Engineer: The target is cAMP phosphodiesterase from Synechococcales, possibly one domain of it: MVPVVMARDATDSKSASNDDIFLYSGIGSSYVCNARAAGIEFPKAVGIAAATYVQVLNGRHGGQVASAGNEKLSNEQLFAGAEFQVITGALQYCPKDVPTDVKSRVEEAIKRTKQKASE

The starting nanobody, numbered sequentially, is: QVKLEESGGGLVQAGRSLRLSCAASEHLSDFFITGWFRQAPGKERESVAVISTLTGSTSYADSVKGRFTISRDNAKKTLYLQMNSLKPEDTAVYYCAALDLPDIKSISWGQGTQVTVSS

This is the structural model for those sequences.
């Protein structure tokens, strides 16, 4: 459940911390698992969770994420990150509710990144 | 880096339709987000339409919603933009873009294709 938060002032636009990201991705992943248990299709469940996550990043953090630098990220960049994190969390919390092809592609993307980093 | 090539641009009268294509050197399923951006003379590049390759979810700029449709053909490694009810303000260079994981700041761009809408 998202707490009732009103826009307060410009100080709410500071970059999202790793703790913020952990909280938001966890909430989004929990939503996906609950939505799937209620019979909502995976693409729709993820789309809603990721869009909600992006709204929080824009509204509270000005589109800025500390681990990605301090510049404002585009909505497309924010959505891509949110979608990936929500799906990754759903794989941990409710793996049976994530389509097998999606799981395989996320795991392969992670593997490719580790290969690049080890050069 | 993926290579992206746009085609299908040209001169077209207002109210008519045009379909853009973007050929990718890699399968589109290897990217998290793919999409179309545009840049009019003297203006900054703006998002037009994006599609998640994992879920199929789409997002559109308000100015094109209901008129433009993004789609993909994974077998042909091609991303499409169907542009209906074209207006002079849609005149721009249109770019194809792909976003890979986990580096959401790294975007691959095509060279662009000119779309000119005359009234």

Analyst: All structures and binding effects here are computed estimates, untested by experiment.

Engineer: What does S29D in the binder's CDR1 do?

Analyst: Ser29 has no assignable contacts, since the starting design lacks a reliable pose. Predicted affinity increases, making this candidate the incumbent. Asp29 grazes target Arg112; opposite charges may help, though so light a contact explains little.

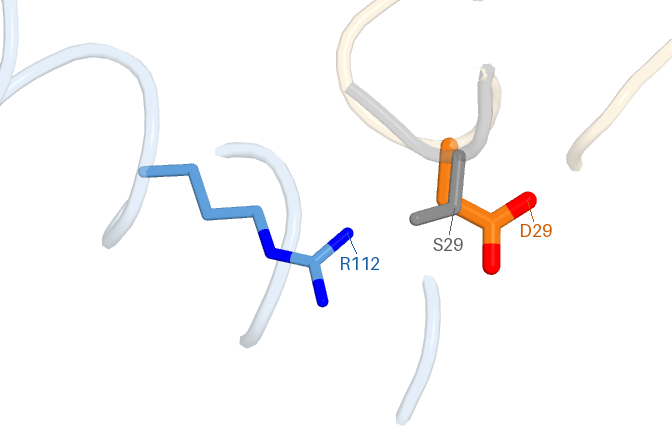
S29D near target Arg112, with the old binder overlaid on the new pose, the old side chain gray, the new orange and target residues blue. These views use one predicted model apiece and draw its polar contacts as dashes; the description keeps to bonds found in a majority of the models.

Engineer: And T55K in CDR2, where threonine hydrogen-bonds to and rests against target Glu83?

Analyst: Predicted affinity decreases sharply, so Thr55 stays. The model can no longer place the binder reliably. Despite its complementary charge, lysine is probably too long to replace a short hydroxyl-bearing side chain here.

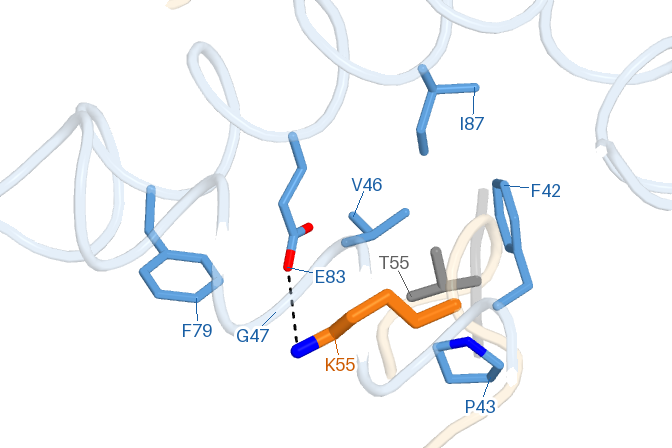
T55K amid target Pro43, Val46, Phe79 and Glu83.

Engineer: In CDR3, Pro102 only brushes target Thr113. How does P102E fare?

Analyst: It is a better predicted binder and takes over. Glu102 lies against target Arg112 and Lys116, forming salt bridges with both, so an acid seems to suit this basic patch. Binder Thr55 also gains contact with target Pro43, while binder Lys105 leaves target Glu71.

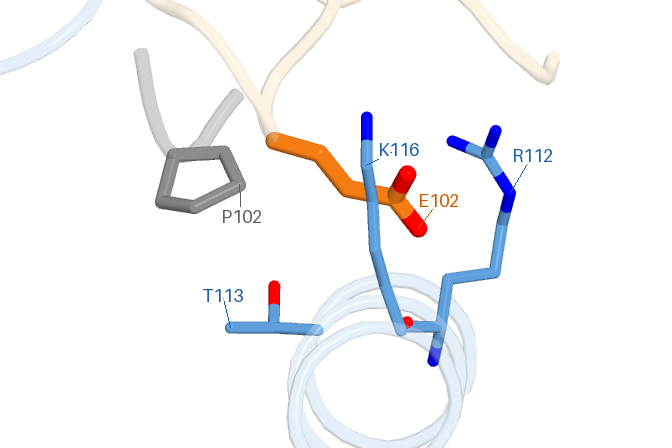
P102E with target Arg112, Thr113 and Lys116, the old binder overlaid on the new pose.

Engineer: What about K105A? That CDR3 lysine rests on target Ala68, and its backbone hydrogen-bonds to target Gln77.

Analyst: The mutation is predicted to be harmful and is dropped. Alanine keeps the backbone bond but loses the Ala68 contact, which may account for the cost in this setting.

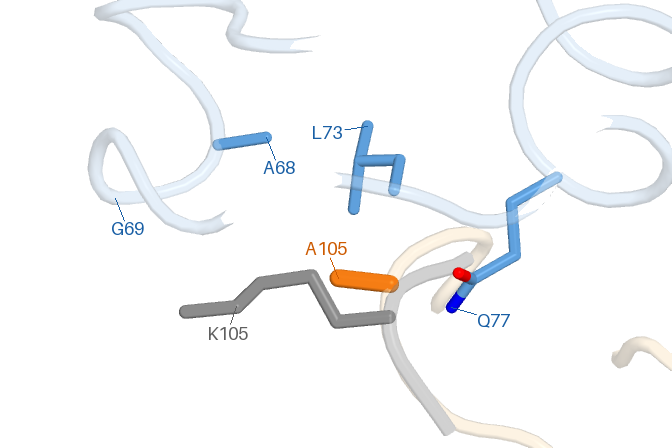
K105A near target Ala68, Leu73 and Gln77.

Engineer: Phe32 in CDR1 sits on target Ala80 and Phe84. What happens with F32R?

Analyst: Predicted affinity is essentially unchanged, and the incumbent stands. Arg32 covers both residues, presumably with its hydrocarbon stem, and hydrogen-bonds to the Ala80 backbone, while binder Lys105 loses its bond to target Gln77. An aromatic ring appears optional here.

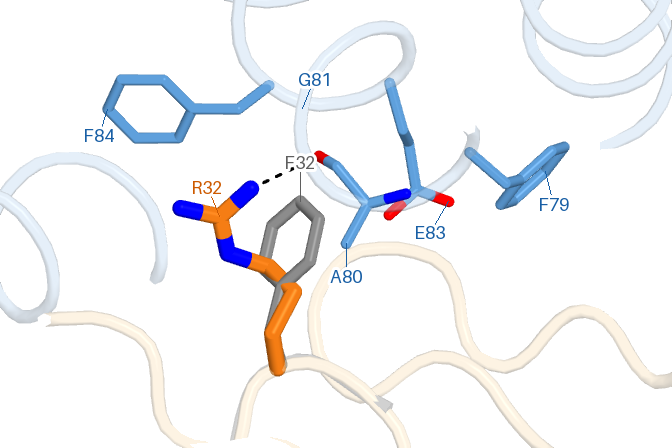
F32R beside target Ala80 and Phe84.

Engineer: Leu54 in CDR2 nestles among target Phe84, Ile87, Arg105 and Val106, with a backbone hydrogen bond to Arg105. How about L54I?

Analyst: That is a far poorer predicted binder, so leucine remains. No dependable pose emerges. Isoleucine is equally hydrophobic but branches closer to the backbone, suggesting that this pocket selects for shape.

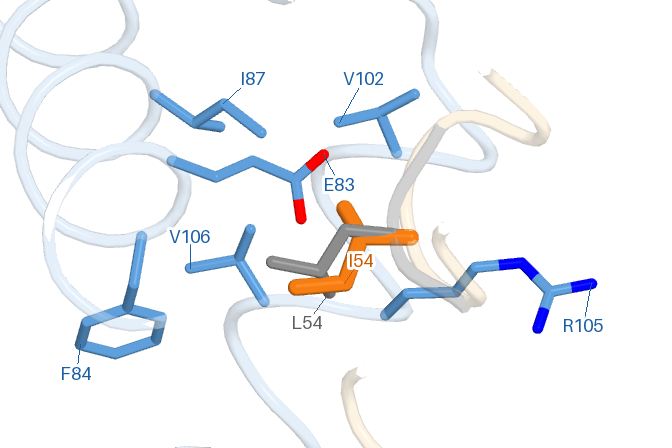
L54I among target Phe84, Ile87, Arg105 and Val106.

Engineer: And the same swap in CDR3, L99I, where leucine leans on target Gln77?

Analyst: The predicted effect is positive, and the mutation is kept. Ile99 contacts target Glu76 as well as Gln77, although binder Thr53 loses a backbone bond to target Arg105. Earlier branching may fit this stretch of helix better.

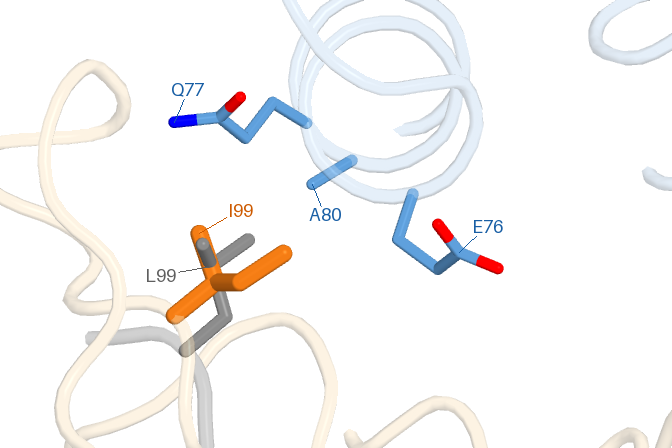
L99I against target Glu76, Gln77 and Ala80.

Engineer: Ile104 in CDR3 hydrogen-bonds to target Gln77 through its backbone. What does I104S do?

Analyst: It is predicted to be harmless but offers no gain, so isoleucine stays. Serine retains the bond, which needs no particular side chain.

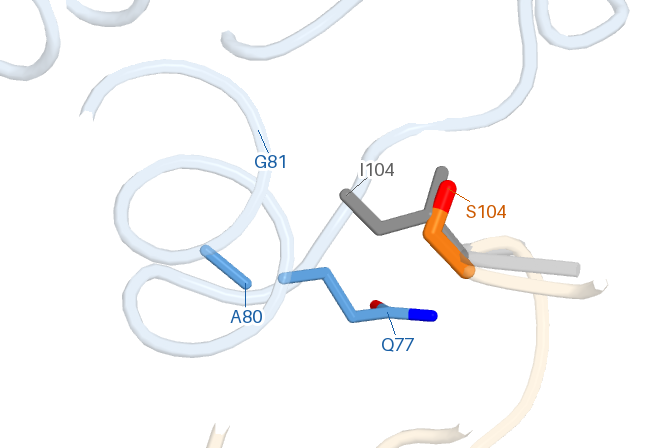
I104S near target Gln77, Ala80 and Gly81.

Engineer: What about an acid there, I104E?

Analyst: Predicted affinity holds level, leaving the incumbent in place. Glu104 loses the backbone bond and only skims target Leu73 and Gln77, while binder Asp30 gains packing on target Arg112. The position seems tolerant, with even that bond dispensable.

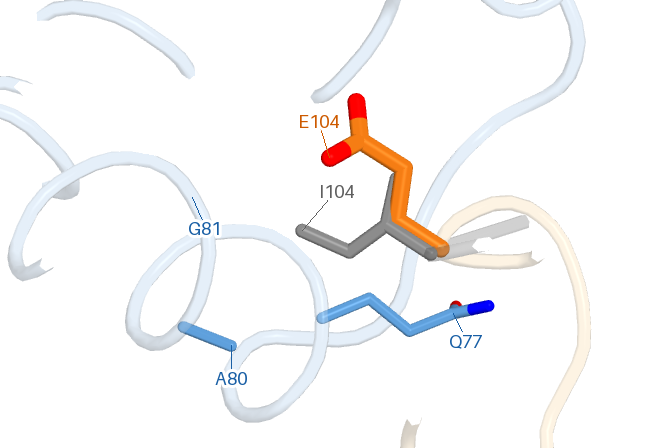
I104E near target Gln77, Ala80 and Gly81.

Engineer: Thr53 in CDR2 lightly touches target Arg105. Where does T53L lead?

Analyst: Predicted affinity is lower, so threonine is retained. Leu53 finds no lasting contact, and CDR1 rearranges: Asp30 switches its salt bridge from target Arg112 to Arg105, Phe31 meets target Ala109, and Phe32 leaves target Ala80 and Phe84. The larger residue may disturb the neighboring loop.

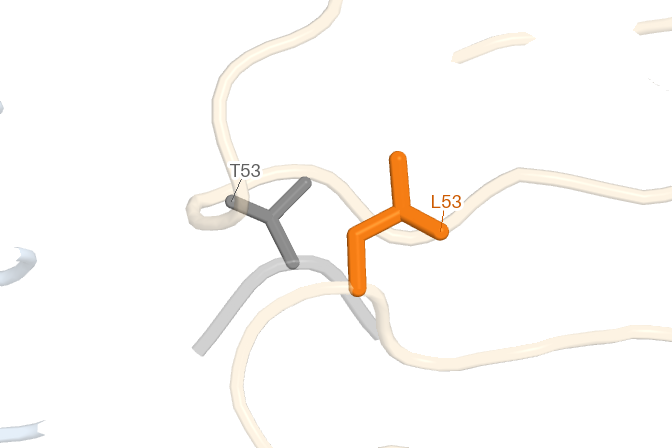
T53L, with no target residue close enough to draw.

Engineer: And I107D, replacing a CDR3 isoleucine that lies against target Gln77?

Analyst: The predicted effect is neutral, and the mutation is not adopted. Asp107 hardly reaches Gln77, so the original packing probably contributes little.

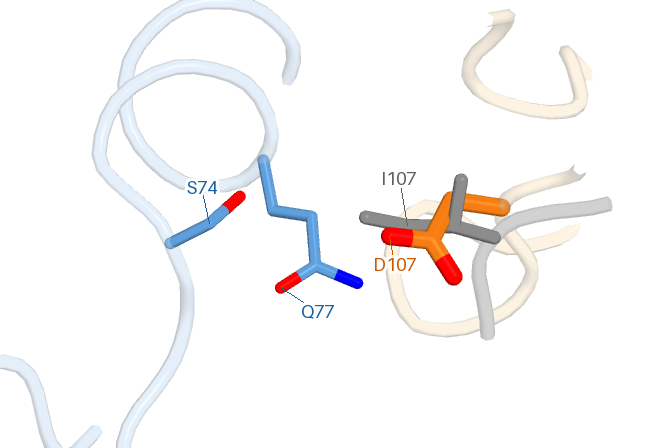
I107D near target Ser74 and Gln77.

Engineer: How do L101F and K105A do together? In CDR3, Leu101 rests on target Ala109, while Lys105 has its Ala68 contact and backbone bond to Gln77.

Analyst: Predicted affinity increases, and both are carried forward. Phe101 still sits on Ala109, and Ala105 keeps only the backbone bond, so the contacts don't explain the gain. K105A alone was unfavorable in an earlier incumbent, but without a candidate isolating L101F, credit goes to the pair.

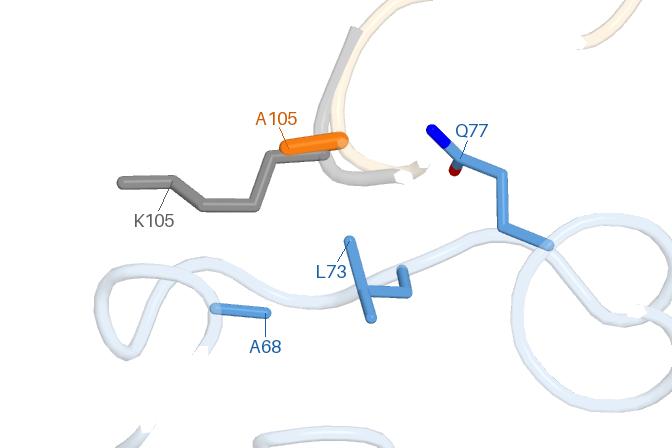
K105A near target Ala68, Leu73 and Gln77.

Engineer: Ile33 in CDR1 presses on target Ala80. What comes of I33G?

Analyst: This is predicted to be very harmful, and isoleucine stays. Gly33 makes no stable contact, and binder Thr55 comes away from target Pro43 and Val46. Removing the side chain probably leaves a gap and loosens the adjacent loops.

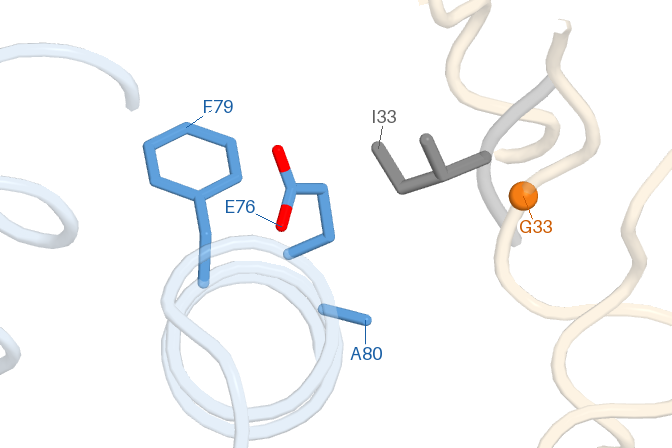
I33G facing target Glu76, Phe79 and Ala80.

Engineer: What about D29S, F32L and G56L combined? Asp29 has a backbone hydrogen bond to target Arg112, Phe32 covers target Ala80 and Phe84, and Gly56 in CDR2 has no consistent partner.

Analyst: Predicted affinity is higher, so all three enter the incumbent. The restored Ser29 hydrogen-bonds to target Glu108 and Arg112, Leu32 keeps both contacts, and Leu56 settles on target Arg105.

Elsewhere, binder His27 meets Arg112 and Thr53 regains its bond to Arg105. Binder Glu102 shifts its packing from target Lys116 to Thr113, and Ile104 stops packing on target Gln77 and Ala80. Broader coverage of the Arg105 helix may help, but no single mutation can be credited.

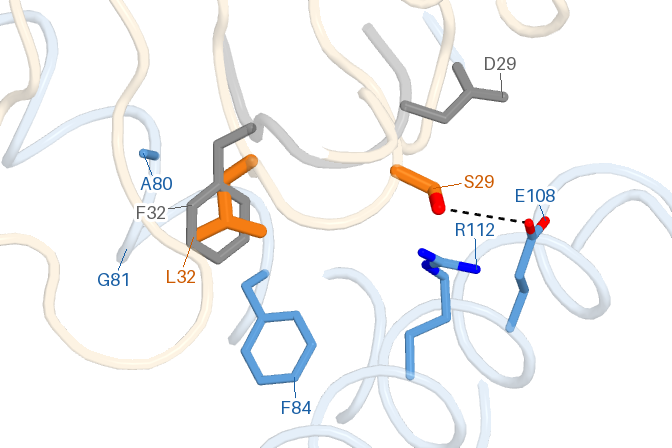
F32L and D29S with target Ala80, Phe84, Glu108 and Arg112.

Engineer: Ser57 in CDR2 just grazes target Pro43. What does S57A do?

Analyst: Predicted affinity stays about the same, so serine remains. Alanine touches Pro43 just as lightly. Binder Ser29 and Phe101 gain packing on target Glu108 and Ile110, respectively, perhaps offsetting the hydrogen bond that Thr55 loses to target Glu83.

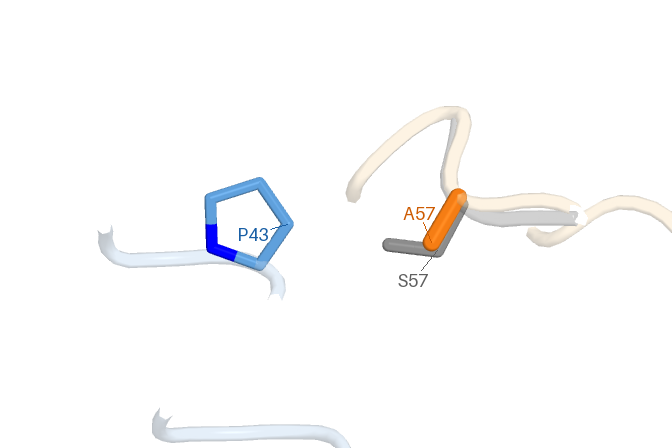
S57A beside target Pro43.

Engineer: And S106K, where the CDR3 serine makes a glancing contact with target Gln77?

Analyst: It gives a better predicted binder and is kept. Lys106 has no persistent target contact, so the interface offers no direct explanation.

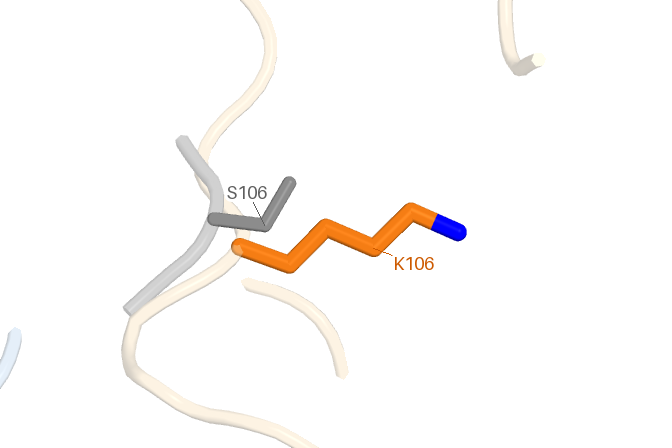
S106K, with no target residue near enough to show.

Engineer: Which design comes out best overall?

Analyst: That candidate, carrying F32L, G56L, L99I, L101F, P102E, K105A and S106K. It has a confidently modeled interface and far higher predicted affinity than the start: QVKLEESGGGLVQAGRSLRLSCAASEHLSDFLITGWFRQAPGKERESVAVISTLTLSTSYADSVKGRFTISRDNAKKTLYLQMNSLKPEDTAVYYCAAIDFEDIAKISWGQGTQVTVSS

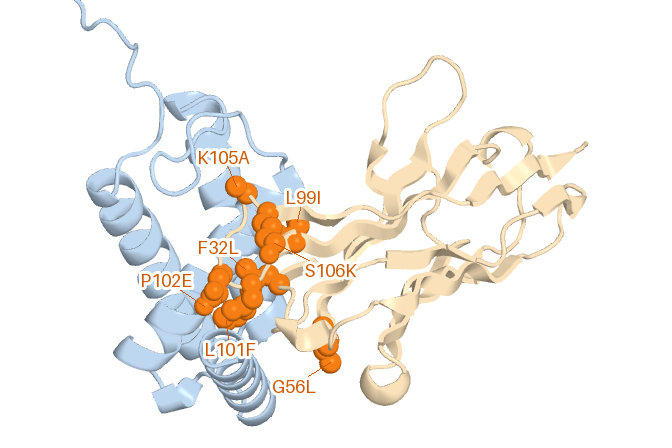
The final complex, with the target pale blue, the binder pale orange and side chains differing from the start as orange spheres.

Engineer: So what does this target want from a binder?

Analyst: The predictions favor well-fitted hydrophobic side chains on its helices. Binder Leu54 fills the pocket formed by target Phe84, Ile87, Arg105 and Val106, and Ile33 covers target Phe79 and Ala80. Binder Leu32 and Phe101 share target Phe84, with Phe101 extending to Ala109 and Ile110. Branched Ile99 suits target Glu76 and Gln77, while Leu56 lies on target Arg105.

Around that core, they favor small hydroxyl side chains, with binder Ser52 and Thr55 bonding to target Glu83 and framework Ser47 to target Glu76. Acids suit the basic patch at target Arg112 and Lys116. In the final model, binder Asp30 forms salt bridges with both and Glu26 with Lys116, while Glu102 rests on target Thr113.

Binder positions 57, 104 and 107 look tolerant of the substitutions tried. The predictions argue against lysine at 55, isoleucine at 54, glycine at 33 and leucine at 53, and they support alanine at 105 only in the candidates that also carry Phe101.